Mutations in a minibinder against a NifU C-terminal domain protein

The target was a Burkholderiaceae protein containing a NifU C-terminal domain, a fold associated with iron-sulfur cluster assembly.

Target sequence: MSAQLDDFRRALTPTREGLEAAGFDFEVSEVEGRMKLKVIAGAGACEDCLVPKSLFRDMAVAEIREAGLPERDFDIVYPVDGRRS

Starting binder, 74 residues: SKARALRNMRLREVKVLRQQIRAVSTGEEAKRGLATLDELERRVRETPDDELLEFNKKMLKILAPLEEFVDENQ

Computed backbone of the complex, before any changes:
Amino acid sequence: MSAQLDDFRRALTPTREGLEAAGFDFEVSEVEGRMKLKVIAGAGACEDCLVPKSLFRDMAVAEIREAGLPERDFDIVYPVDGRRS
Amino acid sequence: SKARALRNMRLREVKVLRQQIRAVSTGEEAKRGLATLDELERRVRETPDDELLEFNKKMLKILAPLEEFVDENQ
């Protein structure tokens, strides 16, 4: 029996609730076997309240591990990824 | 509550970074980083609910160099 996307969403609830409290939405999806963790800025989002992606990844990995779920590769998307336009 | 969710997220960040520092080093810089995290944890627990968002900005400036330290020592 393989873990399902909803199990991962449930395990990441503490992270989602913290992000929502800072004005962000948090989406978990799966694309071609990779899990995508997307942070979306809502109105009034505290953009100075986001940790570096590397720490965010480590937190997500820890929460997945604590839930007993298999490790997965993550693609992390922040509202401002440093790409110049 | 929003304040509780914010505080819990900050405490988890301290917990994870503490574990990472311990995994990569036992030297004096690592010991200073751990002491910094202990004080930060105390401040997260003591900061009033209506000051947490402003405190978060200060906290993230402190956490970033420690994450860089971990990256450099892996």
């Amino acid at each position: 029996m393989s873990a399902q996307l909803d199990d991962f969403r449930r395990a990441l609830t503490p992270t989602r609730e913290g992000l929502e409290a800072a004005g962000f939405d948090f989406e978990v999806s799966e694309v071609e076997g990779r899990m995508k963790l997307k942070v979306i800025a809502g109105a009034g989002a505290c953009e100075d309240c986001l940790v570096p992606k590397s720490l965010f990844r480590d937190m997500a990995v820890a929460e997945i591990r604590e839930a007993g779920l298999p490790e997965r590769d993550f693609d992390i998307v922040y509202p401002v990824d440093g790409r110049r336009s | 509550s929003k304040a509780r969710a914010l505080r819990n997220m900050r405490l988890r960040e301290v917990k994870v970074l503490r574990q990472q520092i311990r995994a990569v080093s036992t030297g004096e810089e690592a010991k200073r980083g751990l002491a910094t995290l202990d004080e930060l944890e105390r401040r997260v627990r003591e900061t009033p609910d209506d000051e947490l968002l402003e405190f978060n900005k200060k906290m993230l400036k402190i956490l970033a160099p420690l994450e860089e330290f971990v990256d450099e020592n892996q």

The site comprised a helical stretch from Pro14 to Ala22, a segment from Cys46 to Pro52, and a helix bearing Ser54, Leu55, Asp58, Met59 and Glu63. The binder faced it with helices 1 and 3. All structures and binding changes were computed, not measured. Each mutant was made from, and compared with, the best binder so far, called the template.

1. Arg10 of helix 1, which hydrogen-bonded to the backbone of target Cys49, was changed to Trp. When this mutation was introduced, predicted affinity fell. Trp made no stable contact, and binder Met9, Glu13 and Leu53 each lost packing, suggesting that the rigid ring substituted poorly for a long, flexible donor.

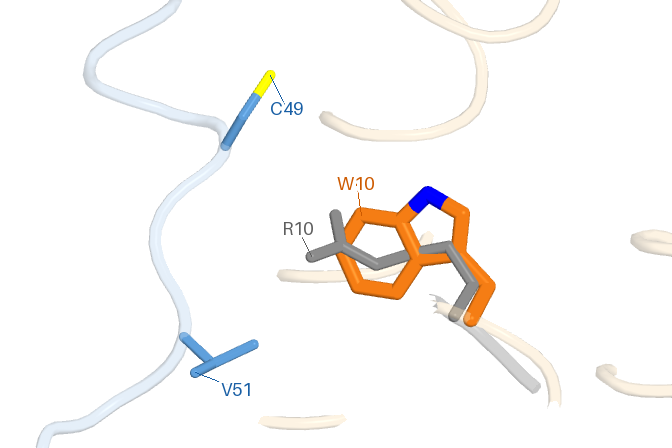
Arg10 to Trp near target Cys49 and Val51, with the old side chain gray, the new one orange and target residues blue. Throughout, dashed lines are the polar contacts of just the one model drawn; the description keeps to bonds found in a majority of the models.

2. Lys2, at the start of helix 1 against target Ala21, became Ser. Predicted affinity following the mutation was essentially unchanged. Ser only grazed Ala21, so this peripheral contact probably contributed little.

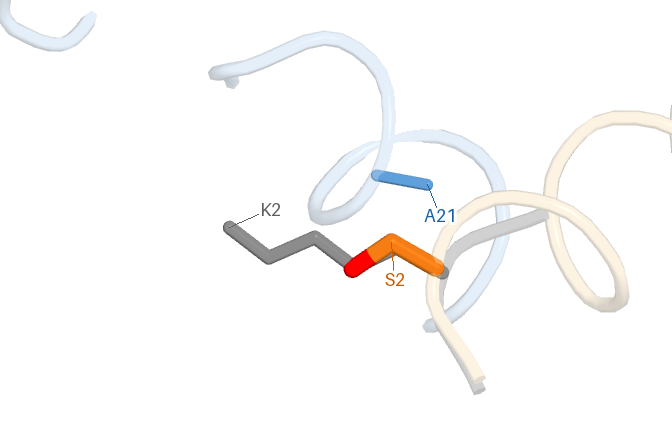
Lys2 to Ser near target Ala21.

3. Asn56 of helix 3, which only brushed target Cys49, became Thr. With this mutation, the binder was expected to bind better, and it became the template. Thr packed against Cys49, plausibly through its methyl group. Binder Met9 gained target Met59 and binder Leu53 gained target Ala22, although Arg10 lost its hydrogen bond.

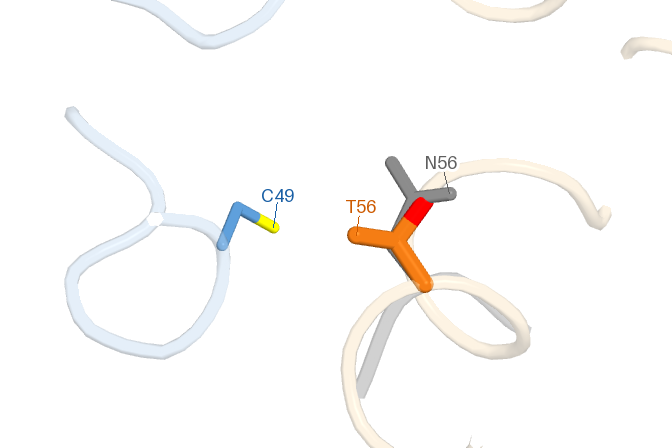
Asn56 to Thr beside target Cys49.

4. Val16 of helix 1, resting on target Asp58 and Met59, became Asn. The modelled complex was far weaker than the template's. Asn kept only Met59, and binder Gln20 also left Asp58. A polar amide was probably ill suited to covering the methionine.

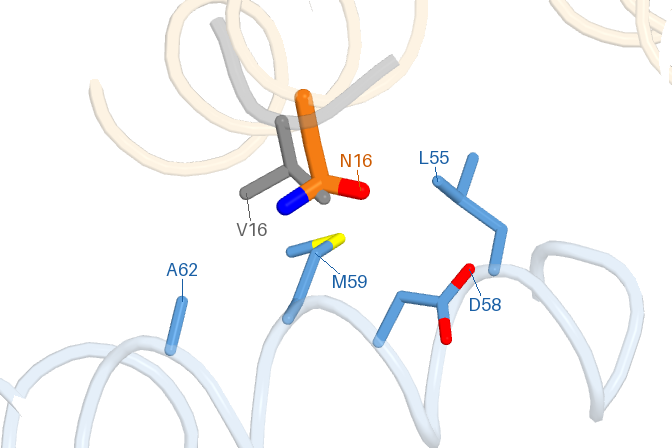
Val16 to Asn near target Leu55, Asp58, Met59 and Ala62.

5. Glu13 to Ile, in helix 1, was combined with Leu53 to Tyr, in helix 3. Glu13 had touched target Val51 and Met59, and Leu53 target Ala22 and Cys46. The pair seemed to diminish predicted affinity greatly. Ile kept both partners, whereas Tyr lost Ala22. The ring may have fitted poorly, but neither mutation was isolated.

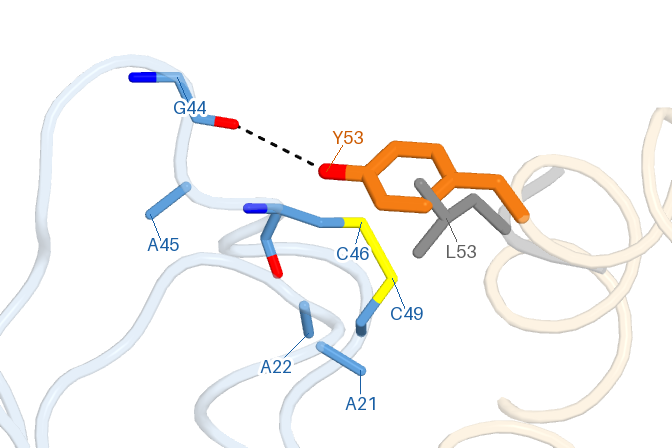
Leu53 to Tyr near target Ala22, Cys46 and Cys49.

6. Thr56, packed against target Cys49, became Leu. When Leu was introduced, predicted affinity fell sharply. It scarcely reached Cys49, and binder Leu53 lost target Ala22. As with Asn, a side chain branching farther from the backbone apparently fitted less well than Thr.

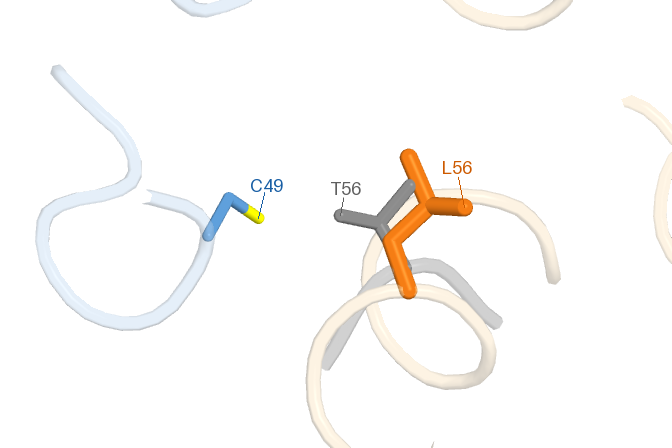
Thr56 to Leu beside target Cys49.

7. Gln20 of helix 1, lying against target Asp58, became Arg. Computed affinity afterward was about the same, and the template was kept. Arg added a salt bridge to Asp58, while binder Glu67 lost packing on target Ser54. The ion pair may have been too exposed to help.

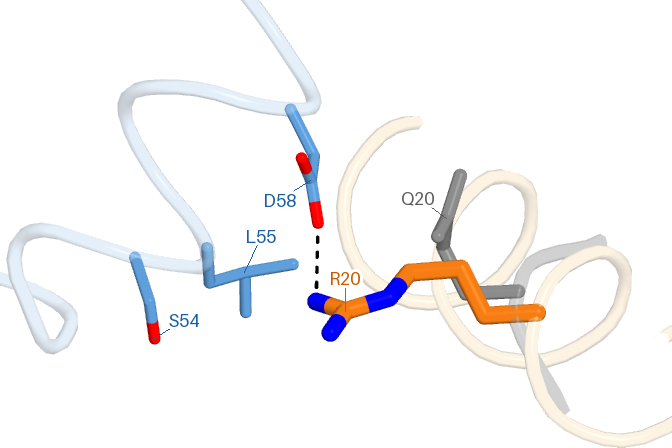
Gln20 to Arg near target Ser54, Leu55 and Asp58.

8. Glu13, in contact with target Val51 and Met59, became Arg. With this mutation, the binder was expected to bind far worse. No reliable binding arrangement emerged, so its contacts were unknown. A long, positive side chain may have been hard to accommodate among these nonpolar residues.

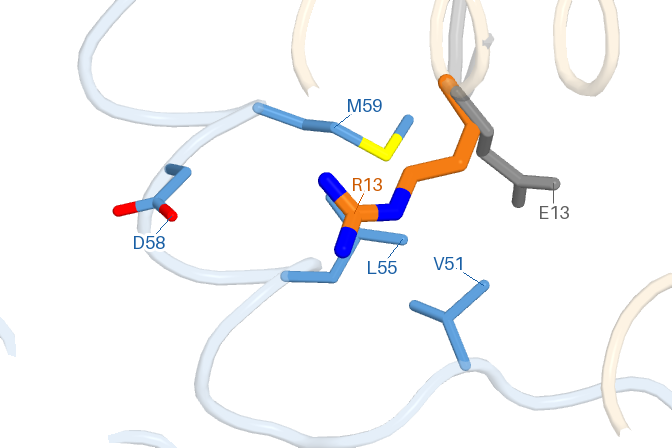
Glu13 to Arg, overlaid on the template's pose, near target Val51, Leu55 and Met59.

9. The same Glu13, against target Val51 and Met59, became Leu. The complex was predicted to be less tight than the template's. Leu kept both contacts and added target Leu55, while binder Glu67 shifted its packing from target Ser54 to Pro52. The contacts did not explain the loss.

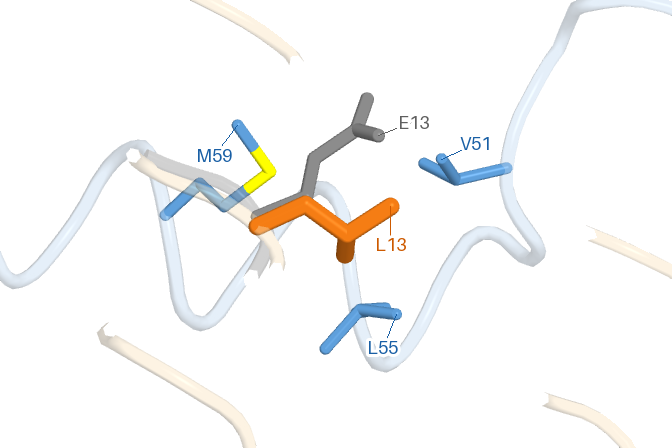
Glu13 to Leu near target Val51, Leu55 and Met59.

10. Lys57 of helix 3, lying along target Cys46 and Asp48, became Tyr. The mutation seemed to reduce computed affinity. Tyr added target Cys49, but binder Leu6 lost target Ala21 and Ala22, and binder Met9 lost target Met59. The ring may have gained local contact by displacing helix 1.

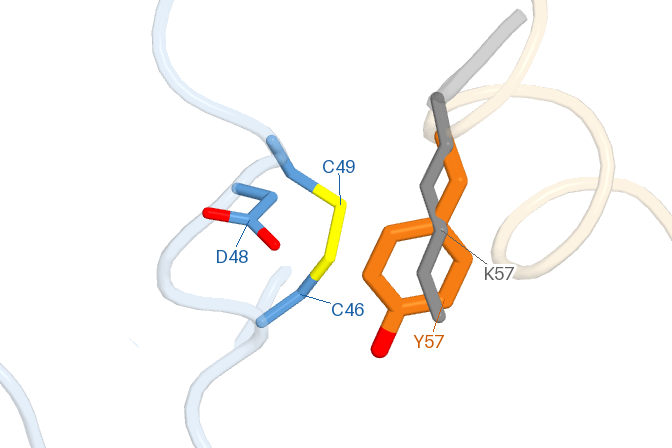
Lys57 to Tyr near target Cys46, Asp48 and Cys49.

11. Arg12 of helix 1 became Val. Arg had packed on target Pro14, hydrogen-bonded to its backbone and formed a salt bridge with target Glu63. When Val was introduced, predicted affinity fell. It touched only target Met59, and was perhaps too short to compensate for the lost interactions.

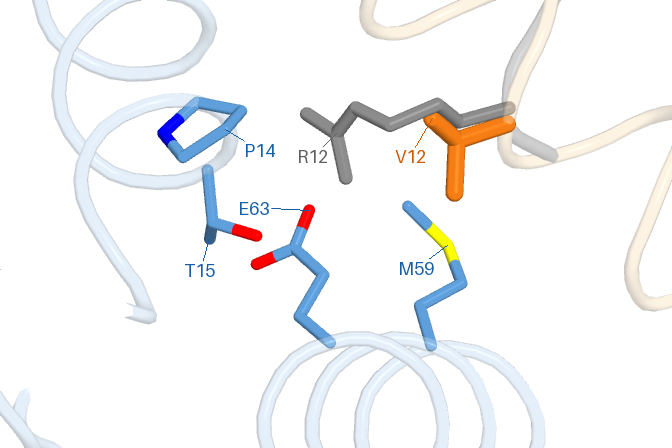
Arg12 to Val near target Pro14, Met59 and Glu63.

12. Glu67 of helix 3 became Gln. Glu had hydrogen-bonded to target Ser54 and packed on Ser54 and Leu55, close to the similarly charged Asp58. Predicted affinity following the mutation was higher, and this mutant became the template. Gln preserved those contacts and added target Pro52. The neutral amide probably relieved repulsion while retaining shape and hydrogen bonding.

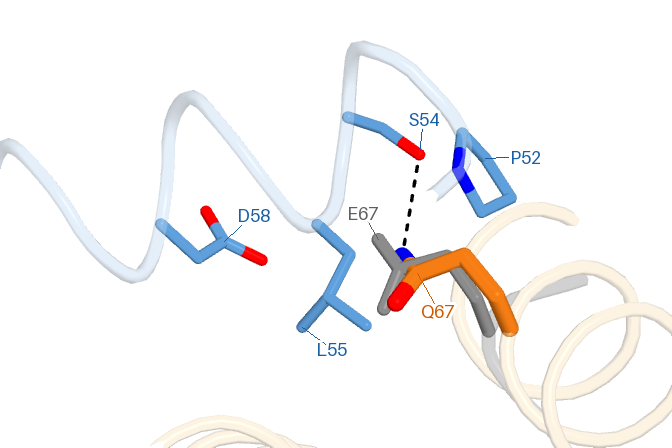
Glu67 to Gln near target Pro52, Ser54, Leu55 and Asp58.

13. Arg12 to Leu was combined with Leu60 to Ala, in helix 3. Arg12 had engaged target Pro14 and Glu63, and Leu60 target Cys49, Leu50 and Val51. With both mutations, the binder was expected to bind better, and both entered the template. Leu12 packed on target Met59 and Glu63, Ala60 kept only Cys49, and binder Arg10 regained its hydrogen bond. Leu's longer reach than Val, or the room freed by Ala, may have helped; their contributions were not separated.

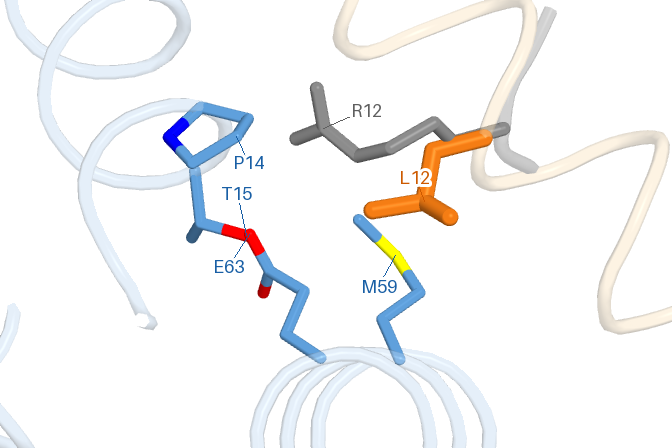
Arg12 to Leu near target Pro14, Met59 and Glu63.

14. Met9 to Phe and Glu13 to Ala were combined in helix 1. Met9 had touched target Thr15, Gly18 and Leu19, and Glu13 now touched only target Met59. The modelled complex was weaker than the template's. Phe exchanged Leu19 for Met59, which Ala also touched, while binder Ala60 and Ala64 lost their contacts. Helix 3 may have been shifted by either mutation.

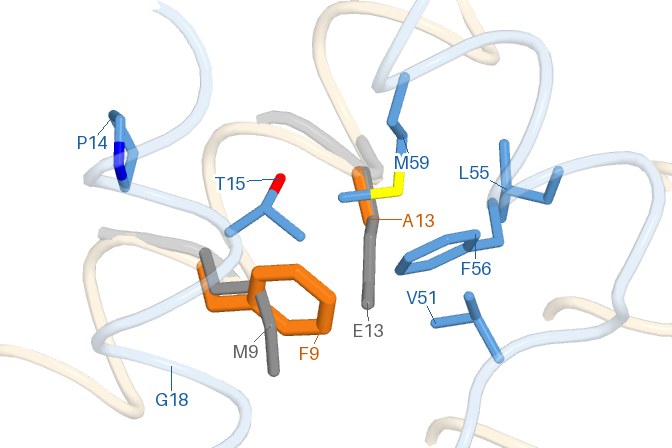
Met9 to Phe and Glu13 to Ala near target Thr15, Gly18, Val51 and Met59.

15. Leu17 to Met, in helix 1, was combined with Ala64 to Asp, in helix 3. The original residues had rested on target Leu55 and Pro52, respectively. The pair seemed to diminish predicted affinity severely. Met kept Leu55, while Asp left Pro52 for a salt bridge with target Arg84. Binder Leu63, Gln67 and Asp71 lost interactions with target Leu55 or Ser54, which probably outweighed the ion pair.

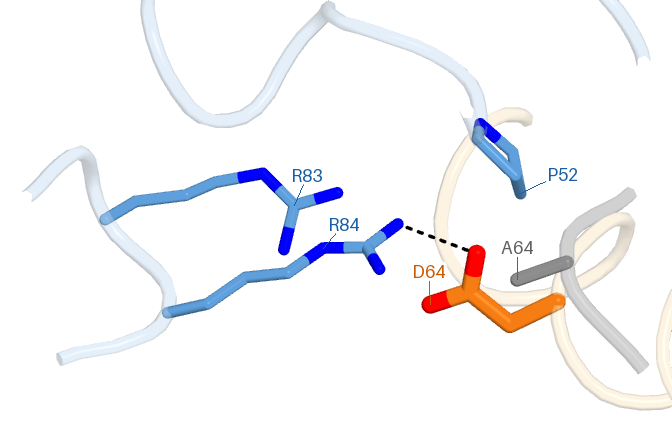
Ala64 to Asp near target Pro52, Arg83 and Arg84.

16. Met9 to Phe was paired with Leu17 to Met. The original residues had covered target Thr15, Gly18 and Leu19, and target Leu55, respectively. When both were introduced, predicted affinity fell. Phe added target Val51 and Met59, but Met17 only skimmed Leu55, and binder Ala60, Leu63 and Ala64 lost contact. Both Phe9 mutants thus loosened helix 3, although Phe was never tested alone.

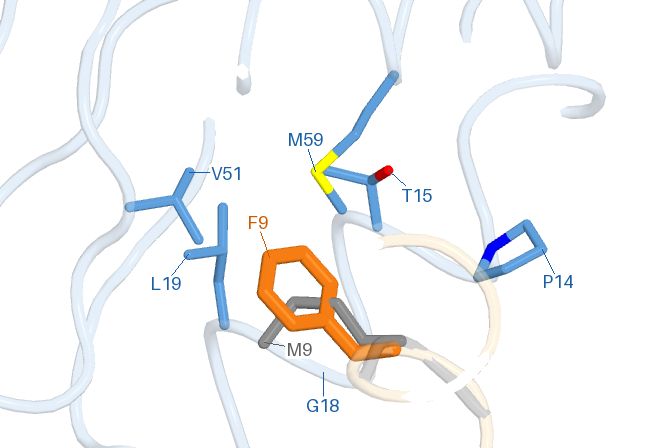
Met9 to Phe near target Thr15, Gly18, Leu19, Val51 and Met59.

17. Ala64, against target Pro52, was changed to Asp alone. Computed affinity following the mutation was lower. Asp hardly met Pro52, and binder Leu63 again lost target Leu55, suggesting that a carboxylate suited this nonpolar spot poorly. The larger loss in mutant 15 implied that Met17 had added to the cost there.

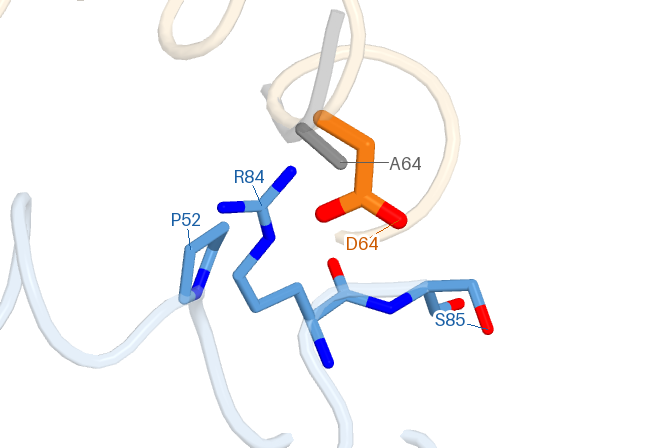
Ala64 to Asp near target Pro52, Arg84 and Ser85.

The best design was mutant 13, carrying Arg12 to Leu, Asn56 to Thr, Leu60 to Ala and Glu67 to Gln. Its interface was modelled with confidence, and it was predicted to bind far better than the starting binder.

Final sequence: SKARALRNMRLLEVKVLRQQIRAVSTGEEAKRGLATLDELERRVRETPDDELLEFTKKMAKILAPLQEFVDENQ

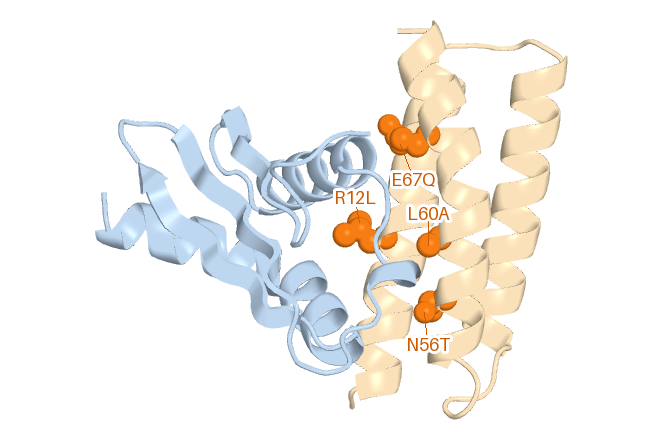
The final complex, with the target pale blue, the binder pale orange and side chains that differ from the start as orange spheres.

The predictions favored a binder covering target Met59 and Leu55 with aliphatic side chains, supplied by Leu12, Val16, Leu17 and Leu63, with Met9 against target Thr15, Gly18 and Leu19. Around target Cys46 to Cys49, they favored compact Thr56, Ala60 (tested only with Leu12), flexible Lys57 and the hydrogen-bond donor Arg10. Small, nonpolar Ala64 suited target Pro52, and neutral, polar Gln67 suited target Ser54 near Asp58. Binder Glu13 was best retained, for unclear reasons, whereas positions 2 and 20 tolerated the mutations tried.

The predictions disfavored Asn at binder position 16, Leu at 56, Val at 12, Arg or Leu at 13, and acidic residues at 64 and 67. Every mutant with a new aromatic ring, at position 9, 10, 53 or 57, was predicted to bind worse, although those at 9 and 53 carried second mutations. Added contacts or salt bridges brought no predicted gain unless both helices stayed well seated.